# Fitting a nanobody to the UPF0102 protein GX276_04495

A helix end lying beside a strand poses a mixed chemical problem. Greasy side chains, acidic groups and polar backbone sit close together, and a binder must cover the first without leaving the others stripped of water and short of partners. Here that surface belongs to the UPF0102 protein GX276_04495 from a Clostridiaceae bacterium, and the binder is a nanobody with three variable loops, CDR1 to CDR3.

Target sequence, possibly one domain of the protein: MRTLTCKQNIIKGQVAEQAAVDYLVGLGYQILARNYRVHRLGELDLIAELEGKLTVVEVKARHRADLYGGLESSITPAKLRRIRRTTSFYLQENRLMHKDVYILAIFVKIDQWGKSTELSVVPIEWR

Starting nanobody: QVQLVESGGGLVQPGGSLRLSCAASGFTSGYYSMGWYRQAPGKQRELVARFFRGGSTNYADSVKGRFTISGDNAKNTVYLQMNSLKPEDTAVYYCNALELLTPTGLPAALYWGQGTQVTVSS

A model of the two together, with the target as the first chain:
């Protein structure tokens, strides 16, 4: 049972990530990185670019969360600190310190068949 | 409510051509883009080409120079002209649409067609 639950969570995460990629590509973004990991610092789900603006994306699968609204608080301050630190490392490593940087949270609704149906996109203040 | 109807798939020899069409209906907003993805057996679905309402396009590296996407915004239809086809292009081709349900882009919806088979075989 635990093995099946683990596989279900992995599959839902993969479906949500792909839907977020499809959304960004559907808006014209170029995907720069997926699952960018920095040892002992953190992980970024997606890094994308459109018109010279770099966007870091956190992706979450939704089951029964609110459709929209109140989603801003679903990412903890600790998670935001890790995202910011990991992003800064990416910028330094790739000589992108001059770029405007944005953070998006993308919440992907997954239906009972395991298919993505709707996305909610929440800009996160870069502080 | 949004429907995507694909047509134009089939069997062709290497070096041949096919033209895919995808007609959409049921959009409630004017803020959408359409494109083509493909999935070969045992592989992940991948972007082939995307057409934006402003006329710009985006292509996968593997099809650049061989495939051309175009659109008729008045008919909510996109076309994929596939030239110089290779056996590696064999896949199910899916039409996809991204609709922004408000002008701000929140929320958004993704739609998929049923797929049309393209087989390139000598």
């Amino acid at each position: 049972m635990r093995t099946l639950t683990c596989k279900q969570n992995i599959i839902k995460g993969q479906v949500a990530e792909q839907a977020a990629v499809d959304y960004l590509v559907g808006l014209g973004y170029q995907i720069l990185a997926r699952n960018y990991r920095v040892h002992r610092l953190g992980e970024l789900d997606l890094i994308a670019e459109l018109e010279g603006k770099l966007t870091v994306v956190e992706v979450k699968a939704r089951h029964r969360a609110d459709l929209y609204g109140g989603l801003e608080s679903s990412i903890t301050p600790a998670k935001l600190r890790r995202i910011r630190r990991t992003t800064s490392f990416y910028l330094q490593e790739n000589r992108l310190m001059h770029k405007d940087v944005y953070i998006l949270a993308i919440f992907v609704k997954i239906d009972q068949w395991g298919k993505s149906t709707e996305l909610s996109v929440v800009p996160i203040e870069w502080r | 409510q949004v429907q995507l109807v694909e047509s134009g798939g089939g069997l062709v020899q290497p070096g041949g051509s096919l033209r895919l069409s995808c007609a959409a209906s049921g959009f409630t907003s004017g803020y959408y883009s359409m494109g083509w993805y493909r999935q070969a057996p045992g592989k992940q679905r991948e972007l082939v080409a995307r057409f934006f309402r402003g006329g710009s396009t985006n292509y996968a590296d593997s099809v650049k120079g061989r495939f051309t996407i175009s659109g008729d915004n008045a008919k909510n239809t996109v076309y994929l002209q596939m030239n110089s086809l290779k056996p590696e292009d064999t896949a199910v081709y899916y039409c996809n649409a991204l609709e922004l349900l408000t002008p701000t882009g929140l929320p958004a919806a993704l739609y998929w067609g049923q797929g049309t088979q393209v087989t390139v075989s000598s």

All structures and all effects on binding described here come from computation, and none has been measured. Residues are numbered sequentially along each chain, without an antibody numbering scheme. Each mutant is compared with the template, the best design so far. The first template is the starting nanobody, which has no reliable placement on the target.

## Mutant 1

What do Ser33→Ala in CDR1, and Gly105→Leu and Leu106→Phe in CDR3, do together?

Result: The mutant is a poorer predicted binder and is set aside. All three replacements add hydrophobic character, but the nanobody still finds no dependable pose, so the loss cannot be traced to a contact or a single replacement.

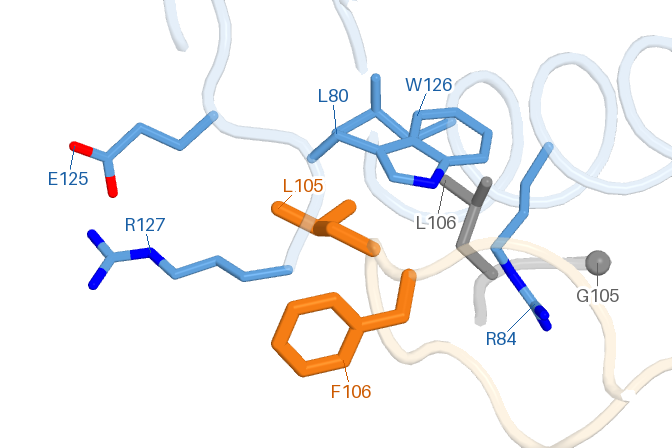
Gly105→Leu and Leu106→Phe near target Leu80, Arg84, Glu125, Trp126 and Arg127, with the old binder laid onto the new pose, old side chains in gray, new ones in orange and target residues in blue. Throughout, dashed lines are the polar contacts of just the one model drawn; a bond that most other predictions lack is treated as absent in the text.

## Mutant 2

How does Ser33→His fare alone?

Result: The predicted effect is negative, and Ser33 stays. An imidazole ring needs more room than a small hydroxyl side chain, but with neither version placed reliably, crowding is only a guess.

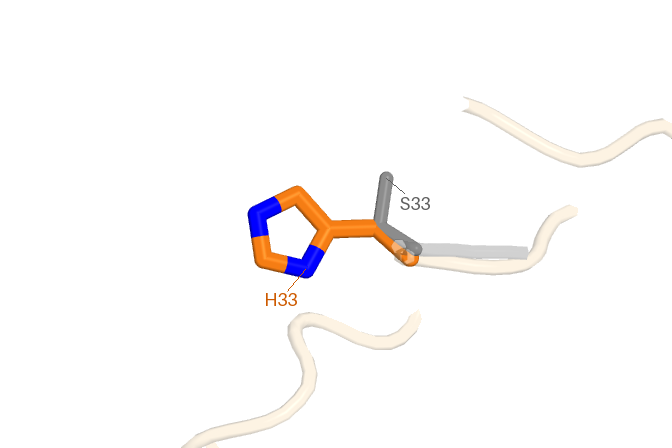
Ser33→His, with the old binder laid onto the new pose and no target residue close enough to draw.

## Mutant 3

What follows from Thr28→Ser in CDR1?

Result: The replacement is predicted to weaken binding, so Thr28 remains. Serine keeps the hydroxyl and gives up a methyl group. The pose is uncertain both before and after, leaving no contacts to explain the loss.

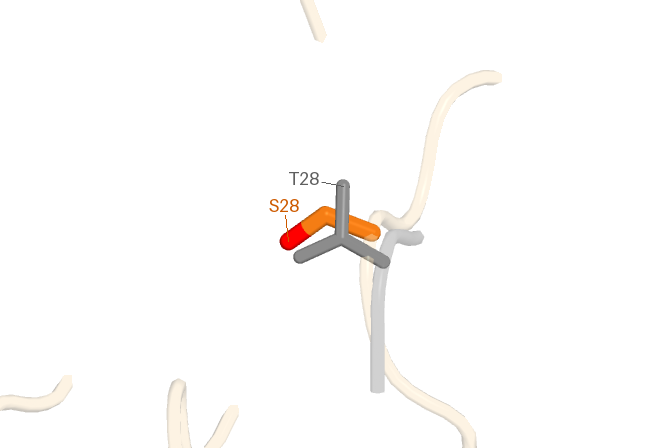
Thr28→Ser, with no target residue near enough to show.

## Mutant 4

What is the effect of Arg53→Ser in CDR2?

Result: This is a far better predicted binder and becomes the template. The nanobody now settles on the target, although Ser53 makes no lasting contact with it. The gain may come from removing a long, charged side chain that hindered docking, or from a change in the loop's shape.

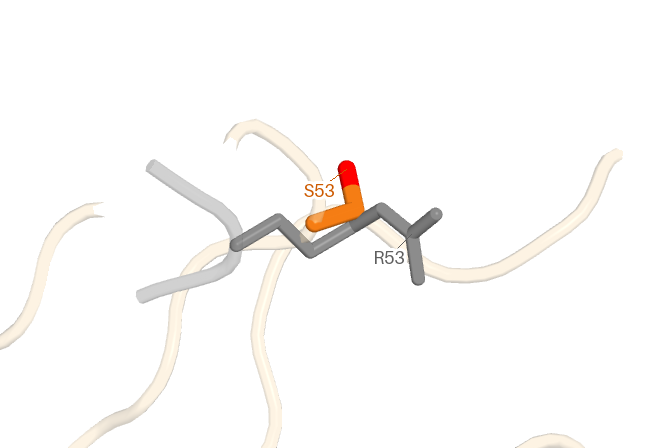
Arg53→Ser, with no target residue within drawing range.

## Mutant 5

What happens with Phe52→His, also in CDR2?

Result: Predicted binding weakens sharply, and Phe52 is kept. Its ring lies against target Leu27 and Gly28, where the helix gives way to a loop, whereas the histidine mutant has no reliable pose. Histidine is also flat and aromatic, but it is smaller and more polar, and probably covers a leucine poorly.

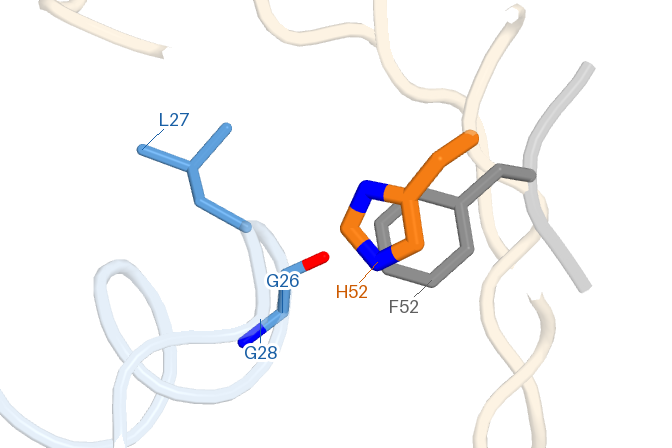
Phe52→His beside target Gly26, Leu27 and Gly28.

## Mutant 6

What does reversing a CDR2 charge with Arg50→Asp do?

Result: The predicted effect is strongly negative, so the template stands. Arg50 rests on target Gly26, and with aspartate the pose becomes uncertain. Glycine has no side chain, which lets a long residue lie close to the helix backbone. Aspartate probably lacks the reach, and its charge may suit a helix's carbonyl-rich end badly.

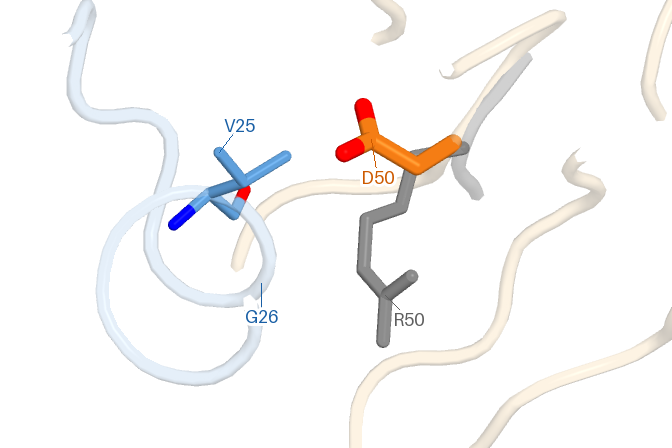
Arg50→Asp near target Val25 and Gly26, with the mutant laid onto the template's pose.

## Mutant 7

How does Leu98→Ser in CDR3 compare with the template?

Result: It is a much poorer predicted binder and is dropped. Leu98 nestles against target Tyr23, Gly26 and Leu27, a largely nonpolar patch on the helix. The serine mutant cannot be placed reliably, plausibly because so small and polar a side chain leaves that patch uncovered.

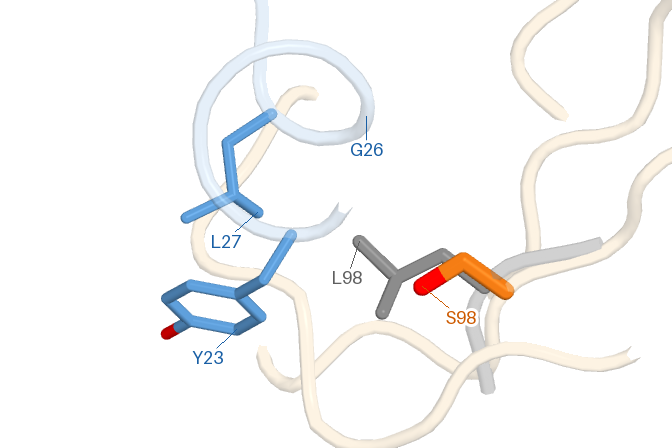
Leu98→Ser near target Tyr23, Gly26 and Leu27, with the mutant overlaid on the template's pose.

## Mutant 8

What comes of combining Leu101→Met, Pro107→Ala and Leu110→Pro in CDR3?

Result: The set is predicted to weaken binding greatly, and none of it is kept. In the template, Leu101 only grazes target Glu118, and Pro107 grazes target Leu119 and Ser120. Leu110 does more, bridging Ala19, Asp22 and Tyr23 on the target's helix and Leu119 on its strand.

The mutant has no dependable pose. Proline at 110 is a reasonable suspect, since it removes both the leucine side chain and a backbone NH, but its effect is not isolated.

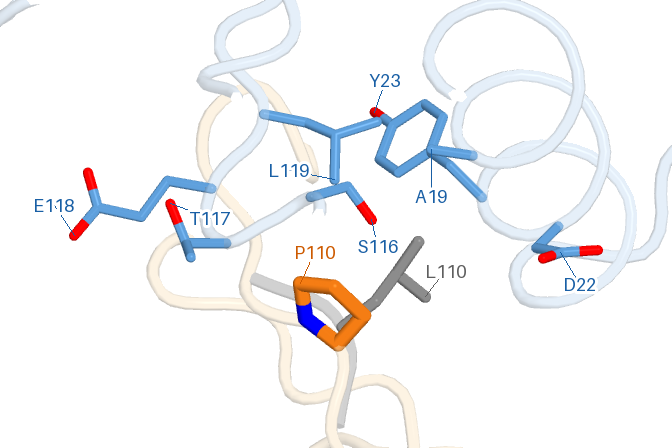
Leu110→Pro among target Ala19, Asp22, Tyr23 and Ser116 to Leu119.

## Mutant 9

What does Leu98→Ile do?

Result: The predicted effect is large and negative, and Leu98 stays. The fit against target Tyr23, Gly26 and Leu27 gives way to an uncertain pose. Isoleucine matches leucine in size and greasiness but branches closer to the backbone. Taken with Leu98→Ser, this suggests that the patch needs a particular shape as well as hydrophobic bulk.

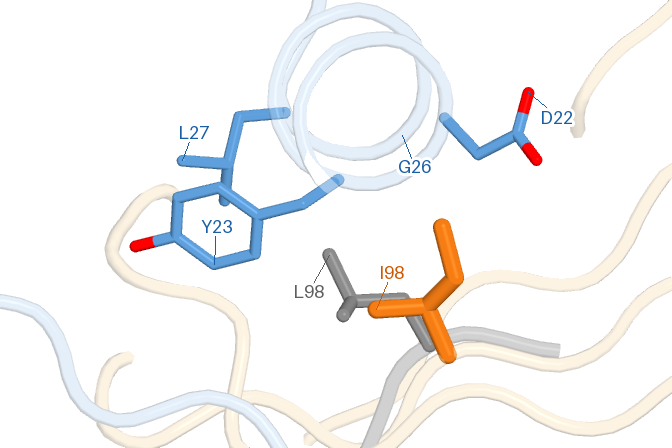
Leu98→Ile near target Asp22, Tyr23, Gly26 and Leu27, with the mutant laid onto the template's pose.

## Mutant 10

How do Asn58→Lys in CDR2, and Thr104→Gly and Ala109→Gln in CDR3, perform together?

Result: They are predicted to strengthen binding, and all three enter the template. Asn58 only brushes target Gly28, while the longer lysine lies against it and hydrogen-bonds to its backbone. Gln109 packs against target Glu118, where alanine merely skims target Thr117. Position 104 has no stable contact in either form.

Elsewhere, binder Leu100 gains contact with target Leu27, and binder Leu106 loses its packing on target Val121. Longer side chains may help at 58 and 109, but this mutant cannot apportion the credit.

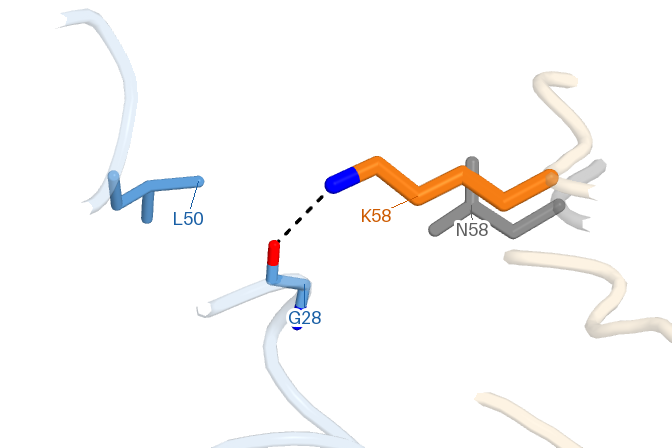
Asn58→Lys with target Gly28 and Leu50.

## Mutant 11

What is the effect of Ser29→Phe in CDR1?

Result: This is a far poorer predicted binder, so Ser29 is retained. Neither side chain holds a contact with the target, yet CDR3 suffers. Its Leu100 leaves target Leu27, its Gln109 leaves target Glu118, and its Ala108 loses a backbone hydrogen bond to target Leu119. The bulky ring may disturb how the loops sit against one another.

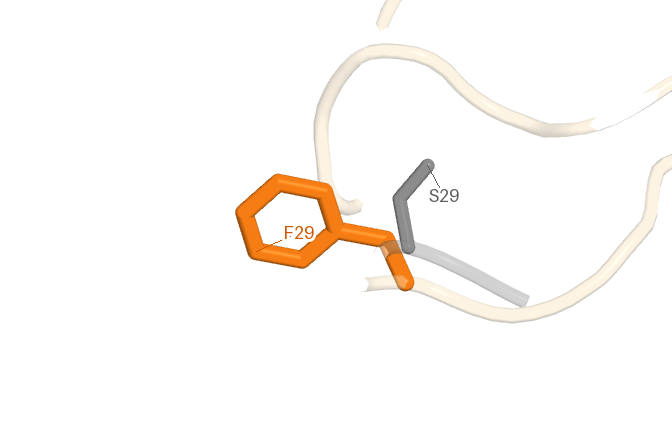
Ser29→Phe, with the old binder laid onto the new pose and no target residue close enough to show.

## Mutant 12

What happens with Arg50→Lys?

Result: Predicted binding falls steeply, and Arg50 stays. Lysine preserves the positive charge, but the pose that sets arginine on target Gly26 is no longer reliable. Since aspartate and lysine both fare badly, charge alone is an inadequate explanation. Arginine's length and flat guanidinium group probably matter.

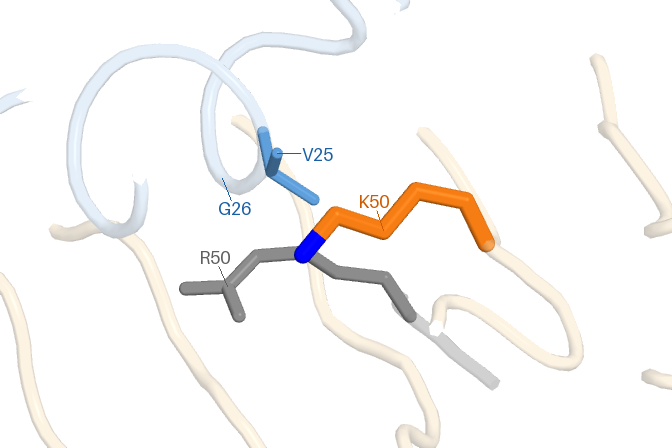
Arg50→Lys beside target Val25 and Gly26.

## Mutant 13

What does the reversion Lys58→Asn do on its own?

Result: It is predicted to weaken binding substantially, and the template keeps Lys58. The hydrogen bond and packing at target Gly28 disappear, the pose shifts, and binder Gln109 loses contact with target Glu118. In this template, lysine's reach appears to steady the whole nanobody.

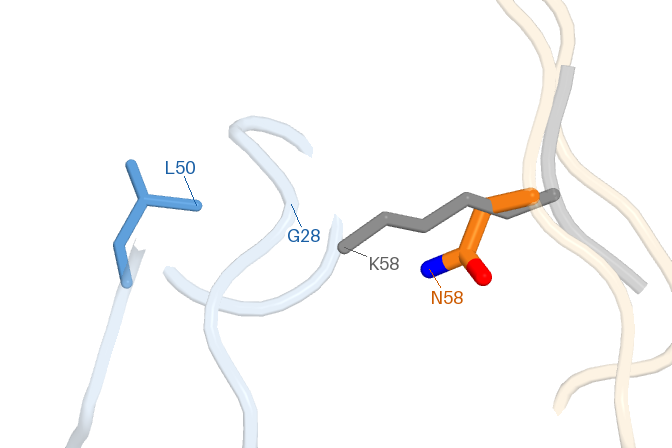
Lys58→Asn with target Gly28 and Leu50.

## Mutant 14

How does Pro107→Ser in CDR3 fare?

Result: The predicted effect is strongly positive, and this mutant becomes the template. Ser107 only brushes target Leu119, much as proline brushes Leu119 and Ser120, so the new contacts belong to its neighbours. The backbone of binder Gly105 hydrogen-bonds to target Tyr23. Binder Leu106 regains its packing on target Val121 and forms a backbone-to-backbone hydrogen bond with it.

Proline's ring restricts the chain, and removing it probably lets CDR3 align with the target strand. The earlier Pro107→Ala came with other replacements that could have masked such a benefit.

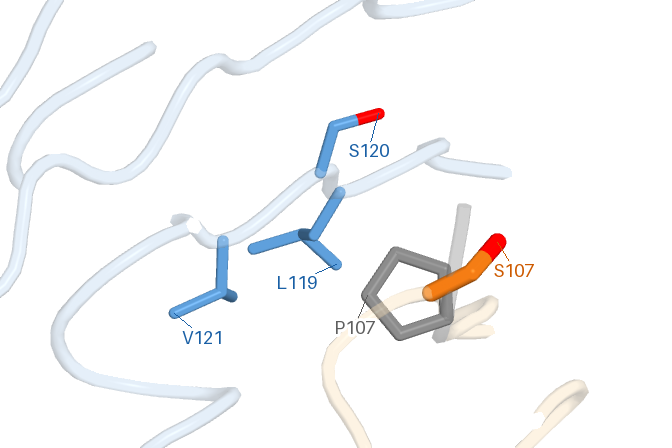
Pro107→Ser alongside target Leu119, Ser120 and Val121.

## Mutant 15

What follows from Tyr111→Phe in CDR3?

Result: Predicted binding is essentially unchanged, and Tyr111 stays. Both rings rest on target Ser116, which suggests that the ring provides the contact and the hydroxyl adds little.

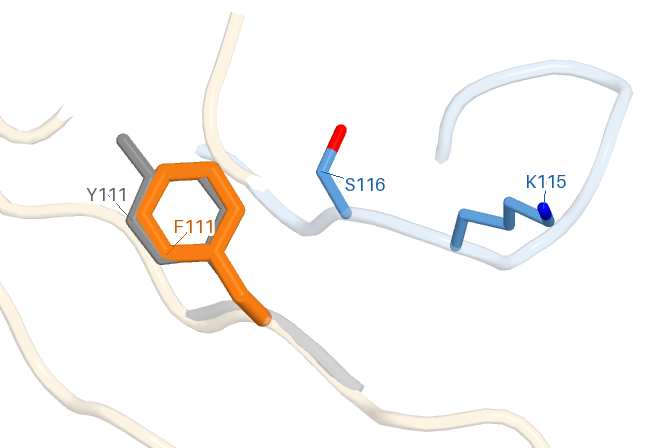
Tyr111→Phe next to target Lys115 and Ser116.

## Mutant 16

What do Arg50→Asn in CDR2, and Leu106→Gln and Leu110→Ser in CDR3, do as a group?

Result: The mutant is a much poorer predicted binder and is discarded. In the template, Arg50 covers target Val25 and Gly26, Leu106 covers target Val121 and Pro123, and Leu110 covers target Asp22, Tyr23 and Leu119. The two leucines also form backbone hydrogen bonds, to target Val121 and Thr117 respectively.

With the replacements, no reliable pose remains. Glutamine and serine could still make those backbone bonds, so lost side-chain packing is the likelier cause, though each position's share is unknown.

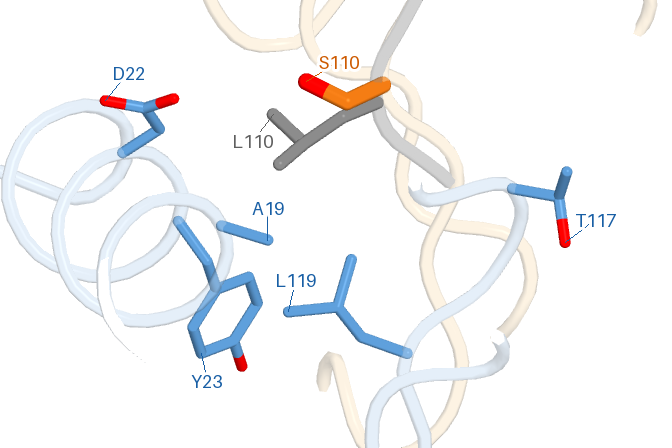
Leu110→Ser among target Ala19, Asp22, Tyr23, Thr117 and Leu119.

## Mutant 17

What is the combined effect of Tyr31→Phe in CDR1, Lys58→Asn in CDR2 and Ser107→Lys in CDR3?

Result: The predicted effect is about neutral, and the template is retained. Position 31 has no lasting target contact in either form. Lys107 skims target Leu119 and Ser120, little more than serine does, and binder Leu100 loses its contact with target Leu27.

In this template Lys58 only grazes target Gly28 and Tyr29, and asparagine holds no contact. The same reversion is costly in mutant 13, so either the improved CDR3 pairing makes lysine less important or the other replacements compensate.

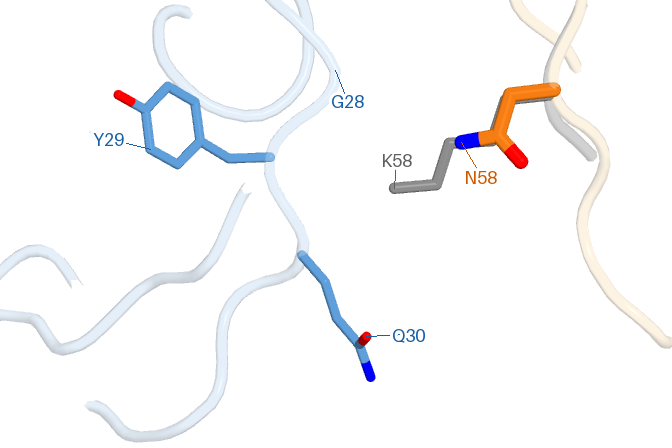
Lys58→Asn near target Gly28, Tyr29 and Gln30.

## The resulting design

The best design overall is mutant 14, a far better predicted binder than the starting nanobody, with a confidently modelled interface. It carries Arg53→Ser, Asn58→Lys, Thr104→Gly, Pro107→Ser and Ala109→Gln.

Final sequence: QVQLVESGGGLVQPGGSLRLSCAASGFTSGYYSMGWYRQAPGKQRELVARFFSGGSTKYADSVKGRFTISGDNAKNTVYLQMNSLKPEDTAVYYCNALELLTPGGLSAQLYWGQGTQVTVSS

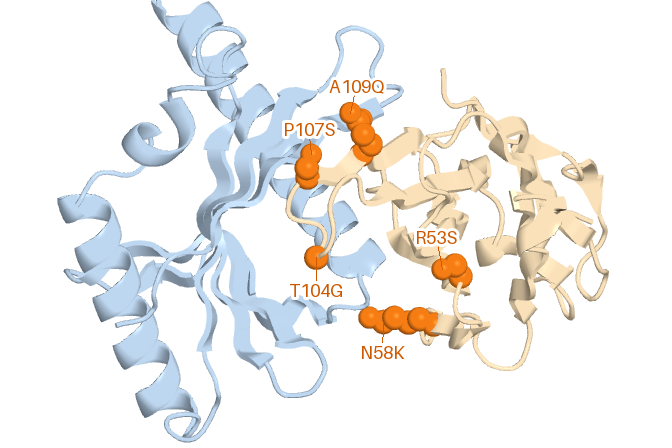
The whole final complex, with the target in pale blue, the binder in pale orange and side chains that differ from the start as orange spheres.

## What this target wants from a binder

At the end of the target helix, the predictions favor closely fitted side chains: leucine at binder position 98, phenylalanine at 52 and arginine at 50. Together these cover target Tyr23 and Val25 to Gly28, and even conservative substitutes are predicted to cost heavily. Binder Tyr32 and Leu100 add cover on target Leu27, and binder Ser33 hydrogen-bonds to the backbone of target Gly26. From the framework, Leu47 packs against target Val25 and Arg45 forms a salt bridge with target Asp22, although neither is tested by replacement.

Along the target strand, the predictions favor backbone pairing. Binder Leu106, Ala108, Leu110 and Trp112 hydrogen-bond to target Val121, Leu119, Thr117 and Lys115 respectively. Hydrophobic side chains at 106 and 110 appear to support that pairing, though they are only changed in groups. Position 111 accepts tyrosine or phenylalanine, and lysine at 58 helps in at least one template.

The predictions argue against proline at 107 and probably at 110, arginine at 53, phenylalanine at 29, and small polar residues where leucines meet the target. The largest predicted gains come at positions 53 and 107, which make little or no contact themselves, so a binder for this site seems to depend as much on the residues that let its loops settle as on those that touch.